# Designing a minibinder against a PC4 C-terminal domain protein

The target was a transcriptional coactivator p15 (PC4) C-terminal domain-containing protein from a marine sediment metagenome.

Target sequence: MSRPTEQSEVVAEFERADGVTLLRVGIGKNGEPYVDLRNYWQPTDADDWAPTKKGVRLHGEQLSKLIEALQQAKSKLDKLYA

Starting binder: SITLRELLDISADEAGLSEEEREEFFRYFRRQTGDEDGELEREIVSERDRRLFFEVFREGSEYLREQGAASPEAFASLFLVLRVLIPQ

Predicted complex (target, then binder):
Amino acid sequence: MSRPTEQSEVVAEFERADGVTLLRVGIGKNGEPYVDLRNYWQPTDADDWAPTKKGVRLHGEQLSKLIEALQQAKSKLDKLYA
Amino acid sequence: SITLRELLDISADEAGLSEEEREEFFRYFRRQTGDEDGELEREIVSERDRRLFFEVFREGSEYLREQGAASPEAFASLFLVLRVLIPQ
């Protein structure tokens, strides 16, 4: 019987002056799918990004409701800048 | 400028959290970030970003409440997403 393992992939990347913001999707150790939105930085002499504390991991139905809330806020912002 | 703690407190007030809900809100934040108390005292320097943050947080939290999805965890998640998306 296989054990749950953490797997993740980057589905979106946003450039920053001193790093990158990554949106990752994955499956946690308990088999629960998640989304992780986080800032990353590149250590000296490294080829890979390293995570920072500035981020959040979201699961399941919480993600769906948060997406709806952000869409509402975006609509308001679009009116402010129209 | 304000500190990260002040930003969290103001956000909890905007979300209308009781004292018990505020404790859960902070607990969720710490669990997600691993931040120690010293990190909470760091200053947030951009005035424009503070205004934008609160405008978006207020609108998002109002929506969550209107949809029956209000909870300390939901508000903390909204806060954390905005903290990532509204840096400058």

All structures and binding effects here were predicted by computation, and none was measured in an experiment.

## Mutant 1

The binder substitutions Tyr28→Arg + Leu52→Phe were predicted to reduce affinity. In helix 2, Tyr28 had grazed target Arg57 and Gln62, whereas arginine found no lasting partner. In helix 3, Phe52 packed against target Leu77, which leucine had hardly reached. Binder Glu43 gained a salt bridge to target Lys54, but binder Gln32 lost its hydrogen bond to the target Arg57 backbone. The starting binder remained the working design.

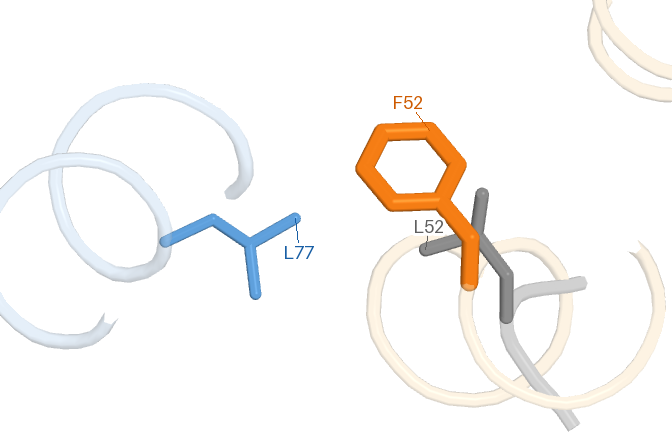
Leu52→Phe beside target Leu77, with the old side chain gray, the new one orange and target residues blue. In every panel, a dashed line is a polar contact in that particular model; the text goes by what most predictions agree on, which may be fewer bonds.

## Mutant 2

With Val56→Leu + Leu64→Trp, both in helix 3, predicted affinity decreased sharply. Leu56 kept valine's contact with target Leu77 and added Ala73. Trp64 retained target Lys65 and Ala69, reached Leu66 and hydrogen-bonded to the Lys65 backbone. These added contacts did not explain the drop, though larger side chains may have crowded the two helical surfaces.

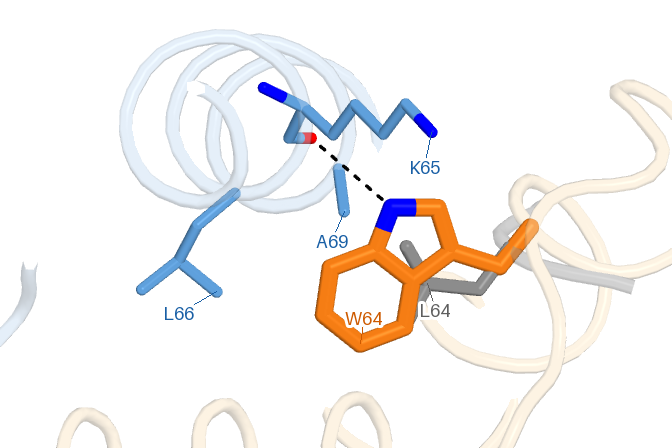
Leu64→Trp with target Lys65, Leu66 and Ala69.

## Mutant 3

Ser77→Ala + Leu80→Ala, in helix 4, was predicted to bind worse. Ala77 still touched target Gln62 but lacked the hydroxyl that had hydrogen-bonded to it. Ala80 stayed against target Val56 with much less hydrophobic surface than leucine. Hydrogen bonds appeared elsewhere, to target Lys53 and Tyr81, while the one from binder Gln32 disappeared. Trimming both side chains plausibly left this region underfilled.

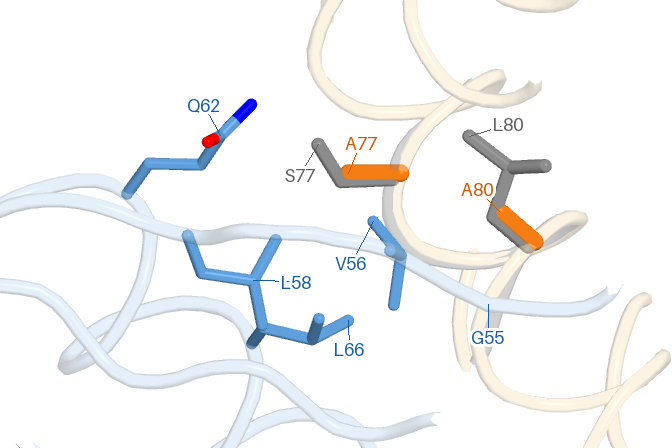
Ser77→Ala + Leu80→Ala near target Val56, Leu58 and Gln62.

## Mutant 4

Glu59→Asp + Tyr63→Phe was expected to reduce affinity greatly. Both positions lay in helix 3, where Glu59 had packed on target Ala73 and formed a salt bridge with Lys76, and Tyr63 had hydrogen-bonded to target Glu68. Aspartate has a shorter reach and phenylalanine lacks the hydroxyl, so either interaction could have suffered. The mutant had no reliable modelled placement, leaving its contacts unknown.

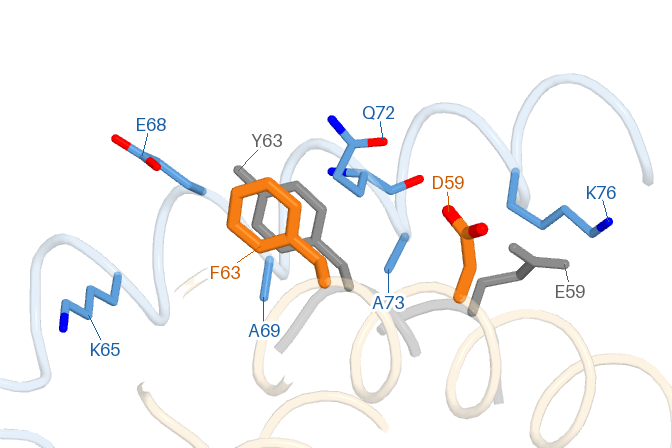
Glu59→Asp + Tyr63→Phe with target Glu68, Ala69, Gln72, Ala73 and Lys76.

## Mutant 5

Predicted affinity increased with Ser77→Leu + Arg83→Trp, both in helix 4. Leu77 gave up serine's hydrogen bond to target Gln62 and packed against Leu58, Gln62 and Leu66, suggesting that this site suited a larger nonpolar group. Trp83 lay against target Lys54 as arginine had, but without placing one positive charge beside another. Either substitution could have supplied the gain, and both were carried into the new working design.

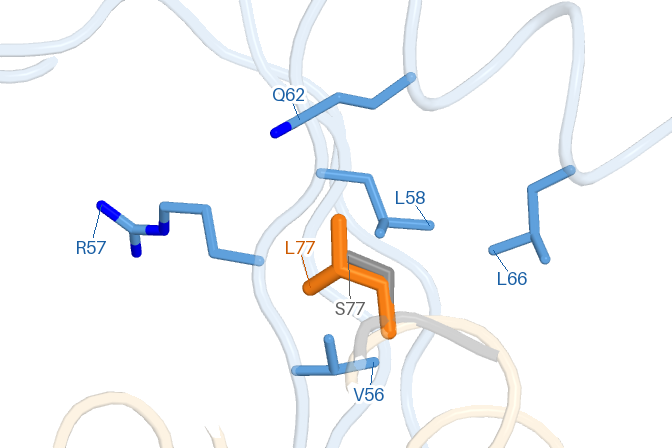
Ser77→Leu among target Leu58, Gln62 and Leu66.

## Mutant 6

Tyr63→Ser + Glu66→Arg, in helix 3, was predicted to bind better. Ser63 lost tyrosine's interactions with target Glu68, but stayed against Ala69 and Gln72 and hydrogen-bonded to the latter. Arg66 also hydrogen-bonded to Gln72, whereas glutamate had made no persistent contact.

Nearby, binder Leu64 reached target Leu66, and binder Gln67 packed on target Glu68 and hydrogen-bonded to the Lys65 backbone. Removing the ring may have let the helices settle closer together. Both substitutions joined the working design.

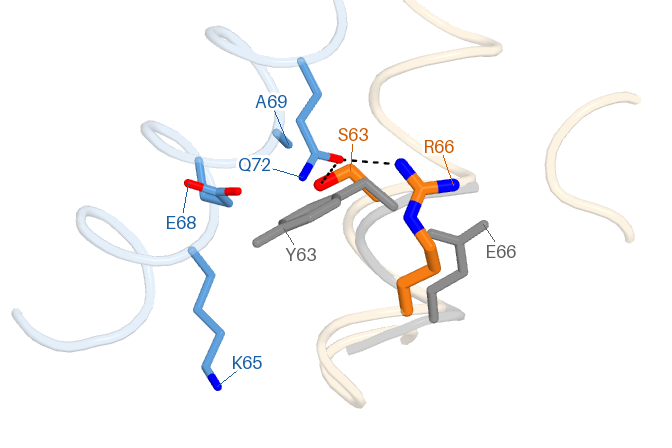
Tyr63→Ser + Glu66→Arg facing target Lys65, Glu68, Ala69 and Gln72.

## Mutant 7

Trp83→Tyr + Val84→Thr was expected to reduce affinity relative to the updated working design. Tyr83 kept a smaller ring against target Lys54. Its helix 4 neighbor Thr84 retained target Leu37 and gained Arg38, but lost valine's packing on Lys54 and Gly55. Binder Gln32 also lost its bond to target Arg57, and binder Gly34 and Leu40 let go of target Lys53, suggesting a looser fit along the target's strands.

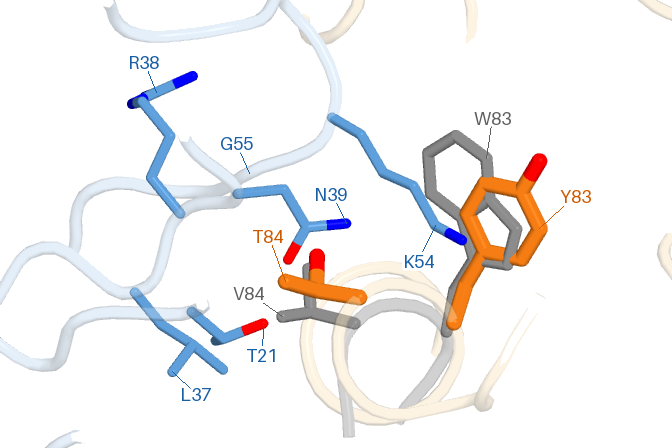
Trp83→Tyr + Val84→Thr near target Leu37, Arg38, Lys54 and Gly55.

## Mutant 8

For Val81→Ala + Gln88→Asn, predicted affinity decreased. Ala81 in helix 4 still touched target Leu70, though with less surface to bury than valine. At the binder's C-terminus, Gln88 had rested on target Arg16, which the shorter asparagine only brushed. Binder Glu59 also lost its salt bridge to target Lys76, so the effects extended beyond the shortened side chains.

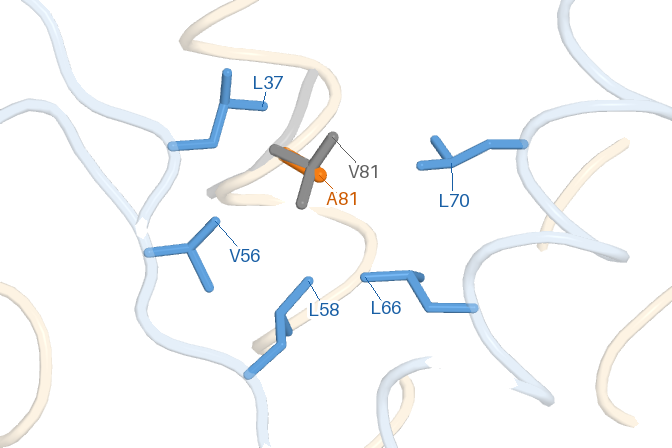
Val81→Ala among target Leu37, Val56, Leu58, Leu66 and Leu70.

## Mutant 9

The loop substitutions Ala69→Val + Gln88→Glu gave a mutant predicted to bind worse. Val69 packed on target Lys65 just as alanine had. Glu88 might have paired with target Arg16, but instead lost that contact and merely grazed Lys54. This was the clearest difference, although the extra bulk at position 69 could also have mattered.

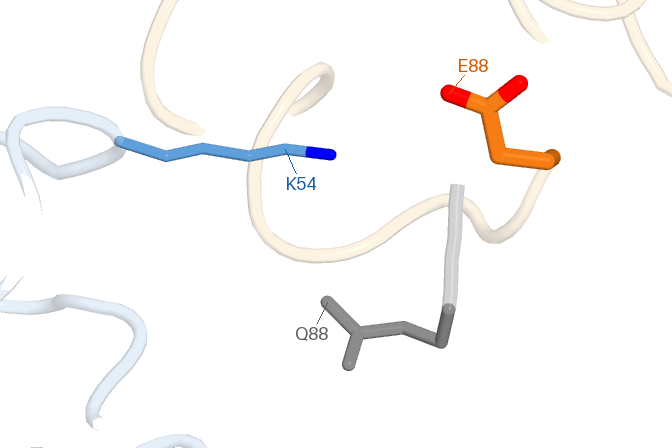
Gln88→Glu near target Lys54, with the old binder superimposed on the new pose.

## Mutant 10

Combining Val81→Ala + Val84→Thr in helix 4 lowered predicted affinity. Ala81 remained on target Leu70. Thr84 kept all of valine's partners, added target Arg38 and hydrogen-bonded to the Gly55 backbone. However, the binder lost its hydrogen bond to target Lys53 and its salt bridge to Lys76. The new polar contact apparently could not offset those losses and the reduced hydrophobic surface.

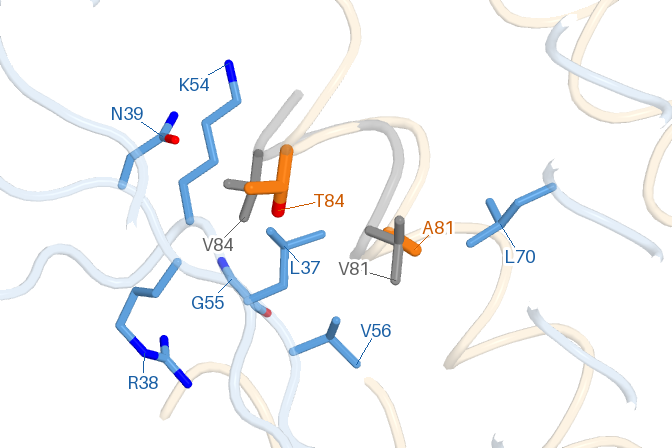
Val81→Ala + Val84→Thr with target Leu37, Arg38, Lys54, Gly55 and Leu70.

## Mutant 11

Ala69→Asp + Val84→Thr was predicted to bind far worse. Asp69, in the loop before helix 4, added a salt bridge to target Lys65, while binder Glu59 lost its own to target Lys76. Thr84 kept valine's contacts and added target Arg38, without a hydrogen bond to Gly55. Partly burying polar groups may have been costly, but the contacts alone did not account for so large a decline.

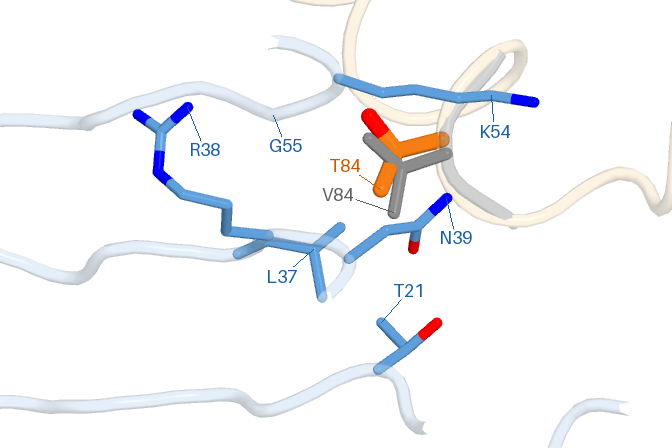
Val84→Thr beside target Leu37, Arg38, Lys54 and Gly55.

## Mutant 12

Predicted affinity fell with Val81→Ala + Ile86→Ser in helix 4. Valine had packed on target Leu70, whereas Ala81 only skimmed Leu37, Val56, Leu66 and Leu70. Ile86 had no stable target partner, and Ser86 gained a hydrogen bond from its backbone to target Arg16. This further setback with Ala81 suggested that the hydrophobic patch needed more than a methyl group, although that substitution was never tested alone.

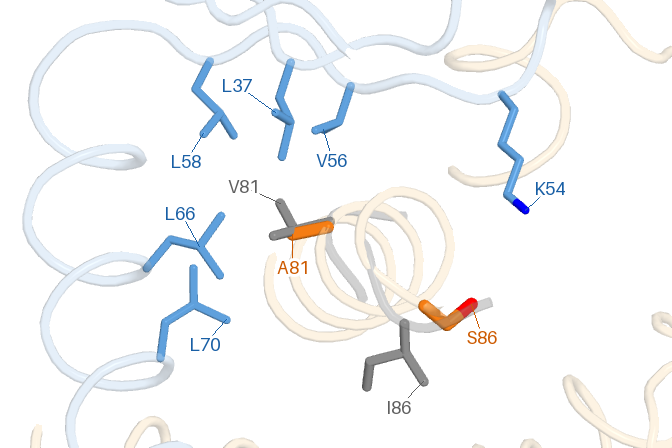
Val81→Ala + Ile86→Ser with target Leu37, Lys54, Val56, Leu66 and Leu70.

## Mutant 13

Leu40→Ala + Glu59→Lys was expected to reduce affinity substantially. Shortening loop residue Leu40 removed its packing on target Lys53, and binder Gly34 lost its bond to that lysine too. Lys59 still lay against target Ala73 and Lys76 and reached Gln72, but the salt bridge gave way to neighboring positive charges, which probably repelled each other. Binder Leu64 also came away from target Lys65 and Leu66.

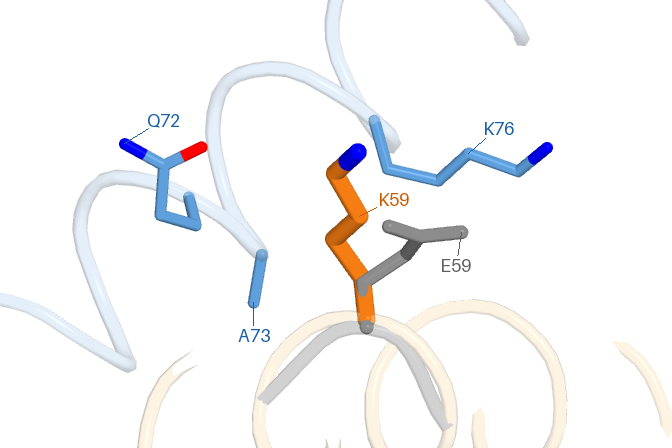
Glu59→Lys facing target Gln72, Ala73 and Lys76.

## Mutant 14

A large decrease in predicted affinity followed Leu78→Tyr + Leu80→Phe. These helix 4 leucines had packed on target Leu66 and Val56, respectively. Rigid aromatic rings may have been too bulky there, and tyrosine also brought a hydroxyl to a nonpolar surface. The mutant could not be positioned with confidence, so that explanation remained tentative.

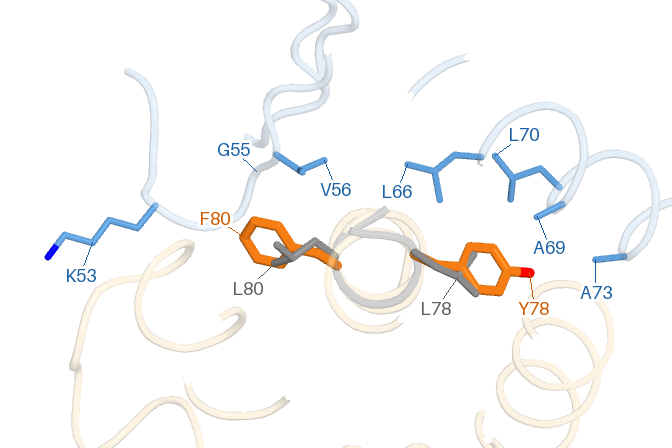
Leu78→Tyr + Leu80→Phe near target Val56, Leu66 and Leu70.

## Mutant 15

Val81→Asp + Leu82→Phe was predicted to bind much worse. Both original helix 4 residues had packed against target Leu70. Burying aspartate among leucines would be expected to carry a heavy penalty, and phenylalanine may have added crowding. No dependable binding arrangement emerged to show what either new side chain did.

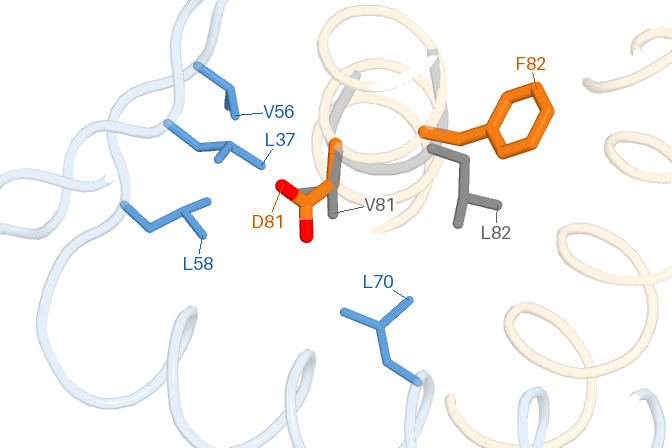
Val81→Asp + Leu82→Phe near target Leu37, Val56, Leu58 and Leu70, with the mutant superimposed on the earlier design's pose.

## Mutant 16

With Leu52→Glu + Glu59→Ser in helix 3, predicted affinity decreased. Leu52 had made only marginal contact with target Leu77, and Glu52 instead placed a charged side chain against target Leu80. Ser59 hydrogen-bonded to the target Gln72 backbone and still touched Lys76, but could not form the salt bridge. That loss plausibly contributed, as did binder Leu64 slipping off target Lys65 and Leu66.

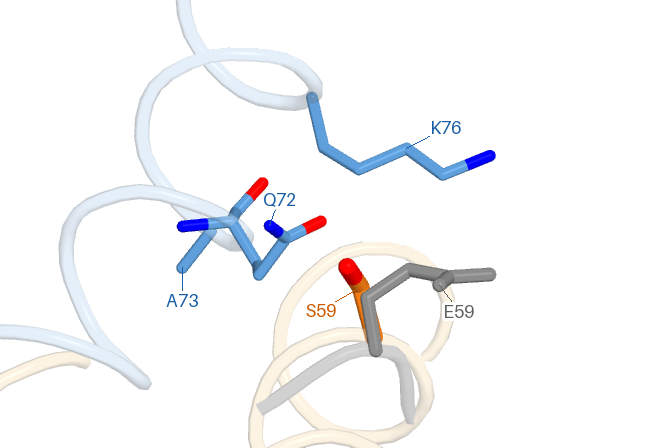
Glu59→Ser with target Gln72, Ala73 and Lys76.

## Mutant 17

Ser63→Tyr + Trp83→Tyr was expected to reduce affinity markedly. The restored Tyr63 regained its hydrogen bond to target Glu68 but lost serine's bond to Gln72. Binder Leu64 no longer reached target Leu66, consistent with the ring holding the helices apart. Tyr83 stayed on target Lys54, yet binder Gly34 and Leu40 lost target Lys53, as in mutant 7. The two substitutions' contributions could not be separated.

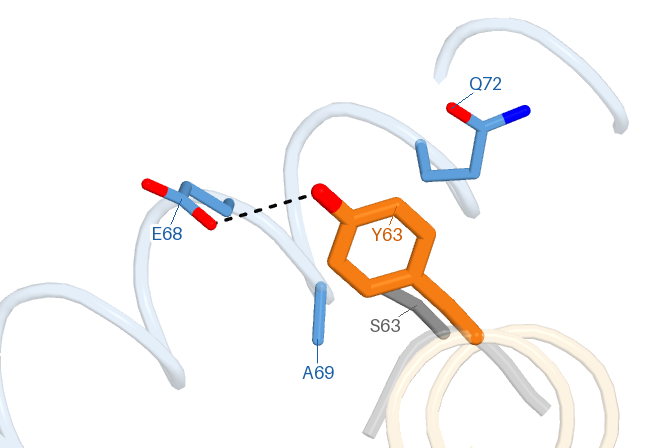
Ser63→Tyr beside target Glu68, Ala69 and Gln72.

## Mutant 18

Leu77→Gln + Leu80→Gln in helix 4 was predicted to bind worse. Gln77 kept leucine's contact with target Leu58 and hydrogen-bonded to Gln62, while Gln80 remained on target Val56. Polar amides probably suited this largely hydrophobic surface less well than leucines. Binder Gln32, Gly34 and Leu40 also lost their hold on target Arg57 and Lys53.

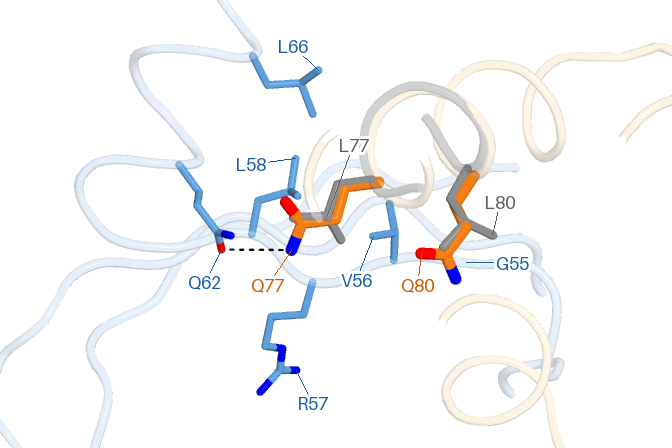
Leu77→Gln + Leu80→Gln with target Val56, Leu58 and Gln62.

## The final design

The best design overall was mutant 6, carrying Tyr63→Ser + Glu66→Arg + Ser77→Leu + Arg83→Trp. It was predicted to bind far better than the starting binder, and its interface was modelled with confidence.

Final binder: SITLRELLDISADEAGLSEEEREEFFRYFRRQTGDEDGELEREIVSERDRRLFFEVFREGSESLRRQGAASPEAFALLFLVLWVLIPQ

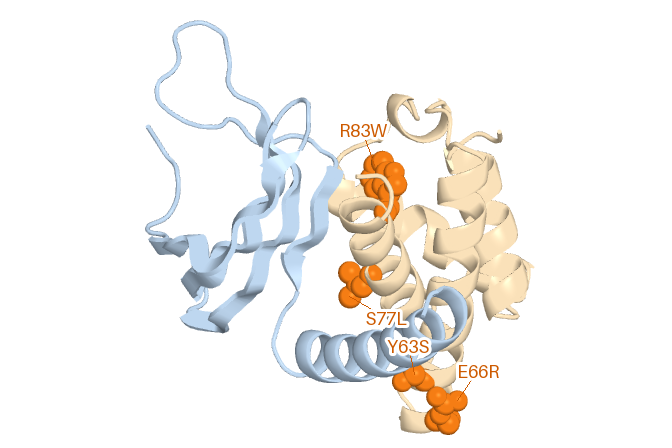
The final complex, with the target pale blue, the binder pale orange and side chains differing from the start shown as orange spheres.

## What this target wants from a binder

Because substitutions came in pairs, preferences at single positions were inferences. The predictions favored medium-sized aliphatic side chains along binder helix 4: leucine at 77, 78, 80, 82 and 85, and valine at 81 and 84. These covered the hydrophobic surface of target Leu37, Val56, Leu58, Leu66 and Leu70. Beside them, tryptophan was favored at binder position 83, against target Lys54.

Along helix 3, the predictions favored Val56 and Leu64 for packing, Glu59 opposite target Lys76, and a small Ser63 together with Arg66, both hydrogen-bonding to target Gln72. At the edges, binder Gln32 held the target Arg57 backbone, binder Gly34, Asp35 and Leu40 engaged target Lys53, and binder Gln88 rested on target Arg16.

The predictions argued against shrinking the helix 4 hydrophobic residues or making them polar, putting aromatic rings at 64, 78, 80 or 82, and shortening or reversing the charge of Glu59. An extra hydrogen bond or salt bridge was no guarantee of higher predicted affinity, since several mutants gained one and still fared worse.